# Substitutions in a nanobody designed against FMN-dependent NADH:quinone oxidoreductase

The target was FMN-dependent NADH:quinone oxidoreductase: MNLFRLDASIRIDGSVSRGVADSVEAAWRGDQPHPAVLRRDLGAAPLPAGAWADAVTGGHLPAEQRTAPQTEALALAAELADEVLAADAYLLAVPLYNFGVPQHVKTWVDLLMTDPRLRPGSGQPLAGRPAALVVVRGGGYGPGTPREGWDHGTPWLRRIFGDVFGLDLHEVEAELTLAEVNPAMEALRGQAAQSLRDAHSTAQDHGRTLADRVRTPVG

The starting nanobody, numbered sequentially along its chain, was: QVQLVESGGGSVQAGGSLRLSCAASGRTDSIFAMAWFRQAPGKERENVAVILWSSSFAYYAESVKGRFTISRDNAKNTVYLQMNSLKPEDTAVYYCAATSVPRSGLYNPEFYDYWGQGTQVTVSS

A model of the two together, with the target as the first chain:
């Protein structure tokens, strides 16, 4: 059974999103005999910035008229699409950067959507497949916080993965992840620790849910 | 349609190595994934390794992880299984399989459209 894992944190050590994602993956592995994980680490190995433009423009041309960069970009998009199409379940670990999705996550989604099999209107080949969506935020964005309504990342992720790709999303959130390193947030460290404990507990539940779903697929 | 021919099977002592080959012919441009399966006497056919045709991603059964490597040579339309540190438990008929359908569940033999005849691997203690 194949889990596709996306990491997007620019931090390798001390990353909350990677840590919570590790809890999802560990629970997913523990509930099945033959786990396999394909990992795309966009934080450590970001995709080429120019590839989307080359894939879009090259995709409108007959293959013999494409430039070498256009051919390479379309091959990359096909590789990324194959990774996603072959997965039984998904783990998407996305930190909130500057109130939105990380730039390299946007690049990855844009490249995927140049492939005819994943383009909007393609019939949703991923529909109903189970996914864990891990979102982490440095501050608080919930009701009554100063940044209530400022999270423009999570709704976009739900639109893409839930509505456009049709994945069955199981969400995990961790907030106040900067409280331990930001002196202005010292009073929030208790809430931050609770948010992190709740995130790991929910991640374990979702990892088991993903494992159960791949053993008894909806059909 | 796609035809698959395995070769490279044989007998070897425990700790030894073998390399299996699977040559694909016919409409090989339609292949999405290729895999190795094995079947020991009295057991069900089980997945050993899977490789995606257009990417370098591969995955393995836990029992062979770190010992076996699947690879491909697209110029020759051939997939290989390098089997190192062989154990008596690896004794089986090994089958190459292919699918042209982009789908999940690639460990499931029912999702493969094309099969080779199989090649025997025997590991003696």
């Amino acid at each position: 059974m194949n889990l596709f894992r996306l990491d997007a944190s620019i931090r390798i050590d001390g990353s909350v999103s990677r840590g919570v994602a590790d809890s999802v993956e560990a629970a997913w592995r523990g509930d099945q005999p033959h786990p396999a994980v394909l990992r795309r680490d966009l934080g450590a190995a970001p995709l080429p910035a120019g590839a989307w433009a080359d894939a879009v423009t090259g995709g409108h041309l007959p293959a013999e008229q494409r430039t070498a960069p256009q051919t390479e970009a379309l091959a990359l998009a096909a590789e990324l699409a194959d990774e996603v199409l072959a997965a039984d379940a998904y783990l998407l670990a996305v930190p909130l950067y500057n109130f939105g999705v990380p730039q390299h996550v946007k690049t990855w989604v844009d490249l995927l959507m140049t492939d005819p099999r994943l383009r909007p209107g393609s019939g949703q080949p991923l529909a109903g497949r189970p996914a864990a969506l891990v979102v982490v935020r440095g501050g608080g964005y919930g009701p009554g916080t100063p940044r209530e309504g400022w999270d423009h990342g999570t709704p976009w992720l739900r639109r893409i993965f839930g509505d456009v790709f049709g994945l069955d999303l199981h969400e995990v959130e961790a907030e106040l992840t900067l409280a331990e390193v930001n002196p202005a947030m010292e009073a929030l460290r208790g809430q931050a620790a609770q948010s992190l404990r709740d995130a790991h507990s929910t991640a374990q539940d979702h990892g088991r849910t993903l494992a159960d779903r791949v053993r008894t697929p909806v059909g | 349609q796609v035809q698959l021919v395995e070769s490279g099977g044989g007998s070897v002592q425990a700790g030894g190595s073998l390399r299996l080959s699977c040559a694909a012919s016919g409409r090989t441009d339609s292949i999405f994934a290729m895999a190795w399966f094995r079947q020991a006497p009295g057991k069900e056919r089980e997945n050993v390794a899977v490789i995606l045709w257009s990417s370098s991603f591969a995955y393995y059964a836990e029992s062979v992880k770190g010992r076996f490597t699947i690879s491909r040579d697209n110029a020759k339309n051939t997939v290989y299984l390098q089997m190192n540190s062989l154990k008596p438990e690896d004794t089986a008929v090994y089958y190459c399989a292919a699918t042209s359908v982009p789908r999940s569940g690639l460990y499931n033999p029912e999702f493969y459209d094309y099969w080779g005849q199989g090649t025997q691997v025997t590991v003696s203690s």

All structures and effects described here were predicted by computation, and none was measured experimentally.

## Positions across the three CDRs

The first mutant, S104K in CDR3, left predicted binding essentially unchanged. The starting design could not be placed reliably on the target, whereas the mutant was modelled with K104 against target D88 and R129. Any attraction to the aspartate may have been offset by the nearby positive arginine. The starting design remained the incumbent, the best design so far.

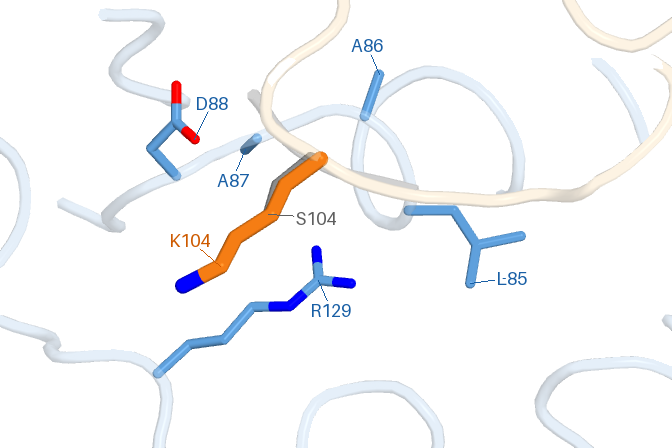
S104K near target D88 and R129, with the old side chain in gray, the new one in orange and target residues in blue. In every panel, a dashed line is a polar contact in that particular model; only those that persist from model to model count as bonds in the text.

F57Y, in CDR2, reduced predicted binding and was discarded. The substitution added only a hydroxyl to the ring, but neither version had a dependable binding geometry, so no contact could explain the loss.

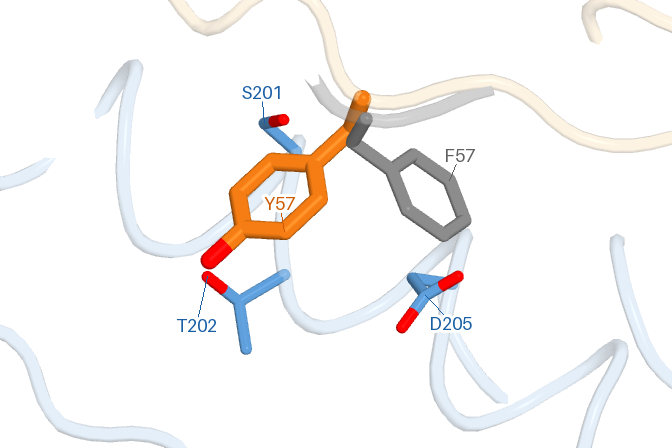
F57Y near target S201, T202 and D205, with the old binder laid onto the new pose.

The converse change in CDR3, Y107F, was also computed to be unfavorable. The nanobody's placement stayed uncertain, leaving the role of the lost hydroxyl unknown, and the tyrosine was retained.

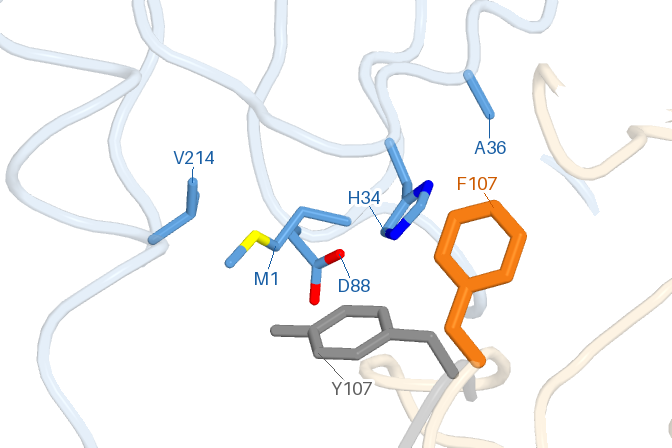
Y107F with target M1, H34, A36, D88 and V214.

With F32L in CDR1, predicted binding was again reduced. Leucine kept the position hydrophobic while giving up the broad aromatic face, but no trustworthy complex was available to show whether that mattered. The incumbent stood.

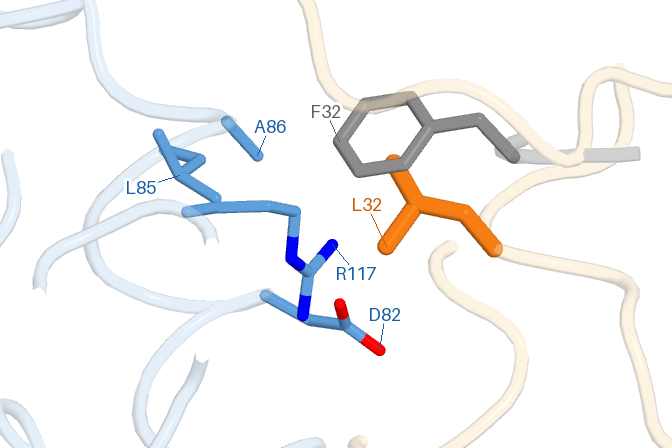
F32L with target D82, L85, A86 and R117.

## CDR2, CDR3 and the surface from target E79 to D88

W53R, in CDR2, improved predicted binding and became the incumbent. The nanobody now adopted a defined pose, in which R53 formed a salt bridge with target D82. Exchanging a bulky neutral ring for a flexible cation probably suited this acidic helix, despite the like charge of target R117 nearby.

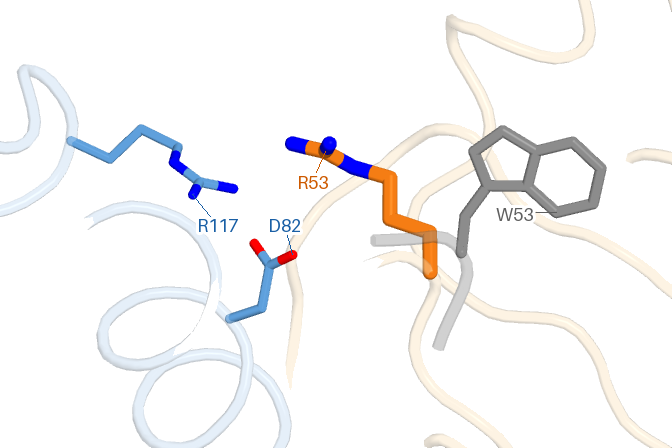
W53R with target D82 and R117.

L52F/R103A, spanning CDR2 and CDR3, was computed to be strongly unfavorable and was dropped. In the incumbent, L52 had rested against target D82 and A86, while R103 had only grazed target L85, A86 and R129. The mutant lost its defined pose. A rigid phenyl ring may have crowded the helix, although removal of the arginine could also have been responsible.

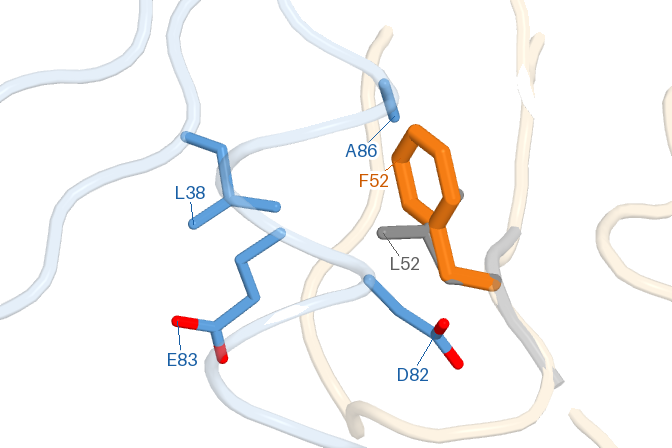
L52F laid onto the earlier design's pose, with target L38, D82, E83 and A86.

The CDR3 pair S104K/Y107D made no appreciable difference to predicted binding. Where S104 had met target D88, the longer lysine also reached R129, while D107 kept little of the tyrosine's contact with target M1. Elsewhere, binder F57 gained contact with target N2, and binder K65 hydrogen-bonded to the backbone of target P35. Binder Y59, however, left target V37 and L38, and binder E62 lost its salt bridge to target R29. These gains and losses may have cancelled, and the incumbent was kept.

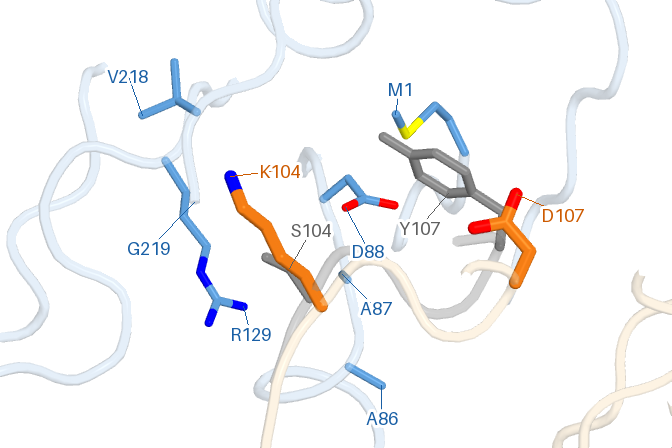
S104K/Y107D with target residues including M1, D88 and R129.

Predicted binding was sharply reduced by L52H/S54Y in CDR2, which was not adopted. S54 had lain against target E79 and D82, hydrogen-bonding to the latter, and L52 had covered target D82 and A86. No reliable arrangement emerged for the mutant. Two rings may have fitted poorly so close to the helix, but their effects could not be separated.

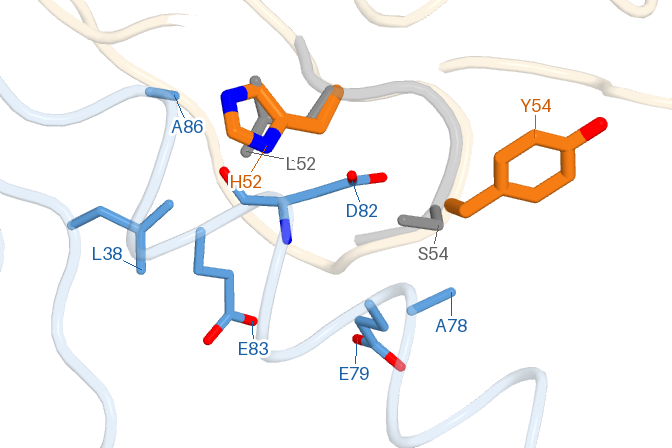
L52H/S54Y laid onto the earlier design's pose, with target residues including E79, D82 and A86.

R53D/Y59R, also in CDR2, was computed to be highly unfavorable and was rejected. R53 had paired with target D82, and Y59 had spread across target N2, A36, V37 and L38; the mutant could no longer be positioned with confidence. Either change was a plausible cause, since one would set an acid opposite an acid and the other would put a charge on a largely nonpolar patch.

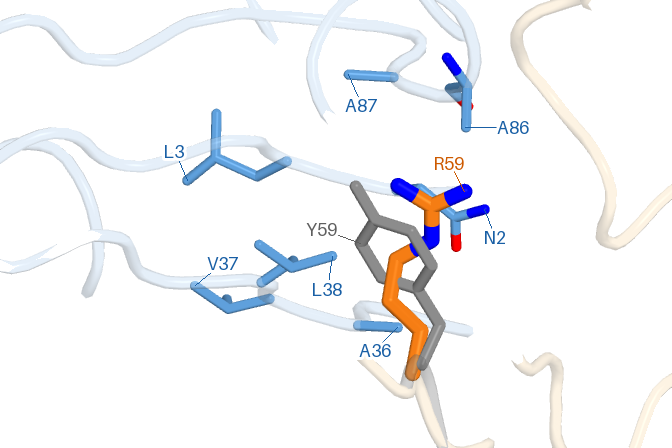
Y59R laid onto the earlier design's pose, with target residues including N2, A36, V37 and L38.

S54R/S104K, in CDR2 and CDR3, greatly improved predicted binding, and both substitutions joined W53R in the incumbent. R54 replaced the serine's hydrogen bond to target D82 with a salt bridge, kept the contact with E79 and extended to A78. K104 added target R129 to the existing contact with D88. Each new side chain lay near a positive target residue, R117 and R129 respectively. Better charge pairing with the acidic helix was a reasonable interpretation, as S104K alone had been neutral in the starting design. S54R was never tested singly, however, so the gain belonged to the pair.

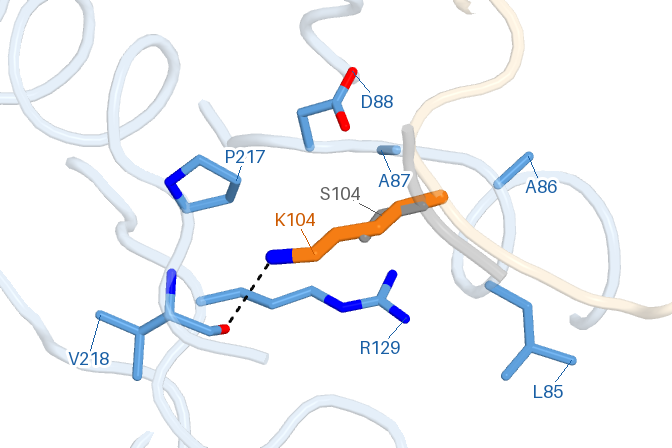
S104K with target residues including A86, D88 and R129.

## CDR2, CDR3 and the target's N-terminal strands

A58T/Y107D, in CDR2 and CDR3, reduced predicted binding and was set aside. A58 had brushed target V37 and L38, whereas T58 made no lasting contact, and aspartate at 107 again largely withdrew from target M1. Binder F57 gained target N2, but Y59 lost target N2 and L38, and L106 lost target A86. Weakened nonpolar packing could account for the result. Both mutants containing Y107D disturbed Y59, although neither isolated that substitution.

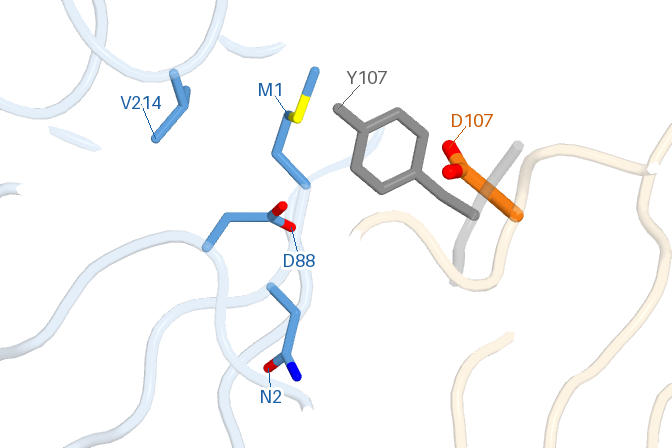
Y107D with target M1, N2, D88 and V214.

For S56N/L106Y, in the same two loops, predicted binding was greatly reduced, and the incumbent stayed. S56 had made only glancing contact with target E79, while L106 had sat against target A86. The mutant had no well-defined binding mode. Tyrosine may have been too large for the leucine's place, though a cost from the asparagine could not be excluded.

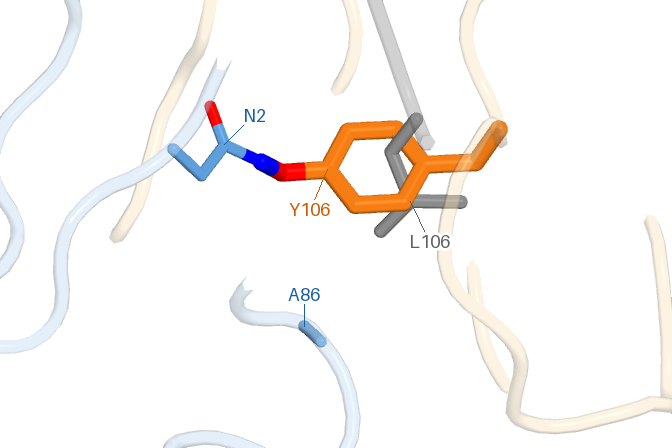
L106Y with target N2 and A86.

## The flanks of CDR3 and the surface around target R117

E110D/F111K, late in CDR3, was computed to be favorable and was carried forward. Neither position touched the target consistently before or after the change, so the contacts did not explain the gain. An indirect effect on loop conformation or overall charge was possible.

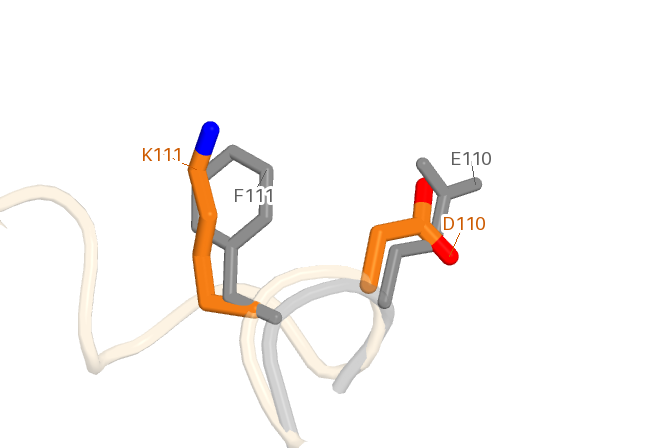
E110D/F111K, with no target residue close enough to be drawn.

P102Y, earlier in CDR3, markedly reduced predicted binding and was discarded. The proline had scarcely reached target L85 and R117, whereas the tyrosine lay against both, so fuller contact did not mean a better design. Because proline restricts the backbone, its replacement may have loosened a loop shape that supported neighboring contacts.

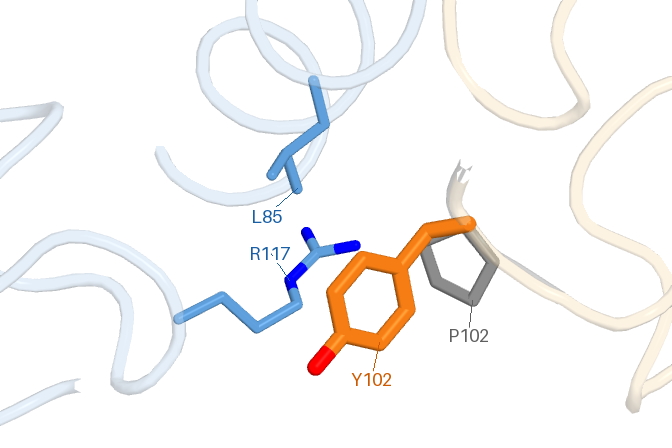
P102Y with target L85 and R117.

F32Y/R54Y, in CDR1 and CDR2, was computed to be very unfavorable and did not displace the incumbent. F32 had leaned on target D82 and A86, and R54 had run along target A78 and E79 to its salt bridge with D82. The mutant's position on the target was unresolved. Loss of the positive charge, poor accommodation of the new tyrosines, or both could have contributed.

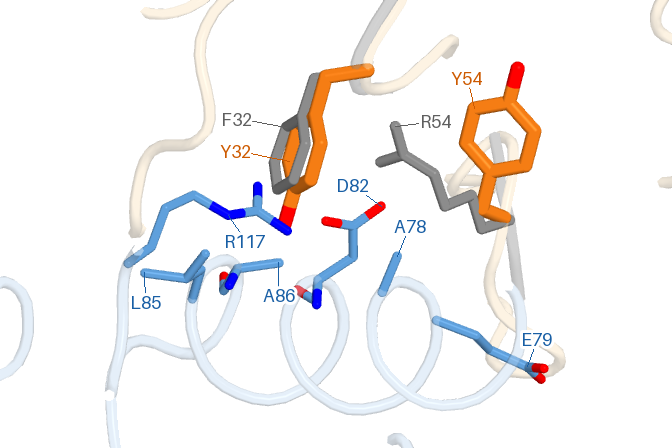
F32Y/R54Y laid onto the earlier design's pose, with target residues including A78, E79, D82 and A86.

## The interface as a whole

The best design overall was W53R/S54R/S104K/E110D/F111K, which had a confidently modelled interface and greatly improved predicted binding relative to the start: QVQLVESGGGSVQAGGSLRLSCAASGRTDSIFAMAWFRQAPGKERENVAVILRRSSFAYYAESVKGRFTISRDNAKNTVYLQMNSLKPEDTAVYYCAATSVPRKGLYNPDKYDYWGQGTQVTVSS

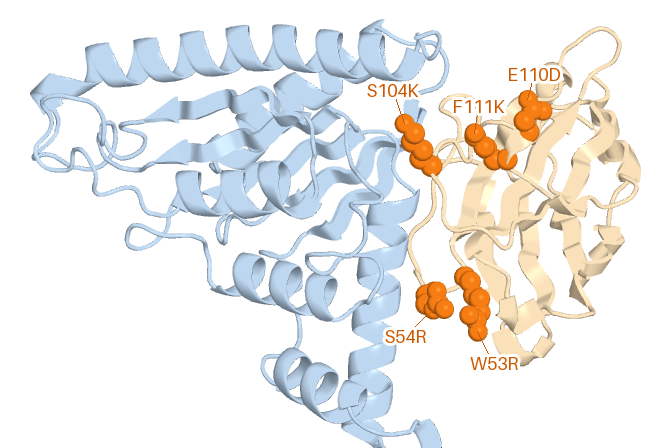
The whole final complex, with the target in pale blue, the binder in pale orange and side chains that differ from the start as orange spheres.

The predictions favored a binder that met the target's acidic helix, from A78 to A86, with positive charge flanked by nonpolar side chains. In the final model, binder R54 held the salt bridge to target D82, S55 hydrogen-bonded to target E83, and F32, L52 and L106 gathered around target A86. Arginine at binder position 53 was favorable when introduced, although it was not among the final contacts.

On the target's strands, the favored design presented aromatic rings: F57 against target L38 and R40, Y59 across target N2 and A36 to L38, and Y107 against target M1. Polar contacts completed the site. Binder E62 formed a salt bridge with target R29, despite binder K65 nearby, and the backbone of G105 hydrogen-bonded to target D88. Lysine at 104 was accommodated beside target D88 and R129, while D110 and K111 helped as a pair without steady contact.

The predictions argued against the single substitutions F32L, F57Y and Y107F, at least in the starting design, and strongly against P102Y. With less certainty, because the changes came in pairs, they also disfavored rings at binder positions 52, 54 and 106, an acid at 53 or 107, and arginine at 59. They favored keeping proline at 102, leucines against the helix, aromatic side chains over the strands and an arginine within reach of target D82.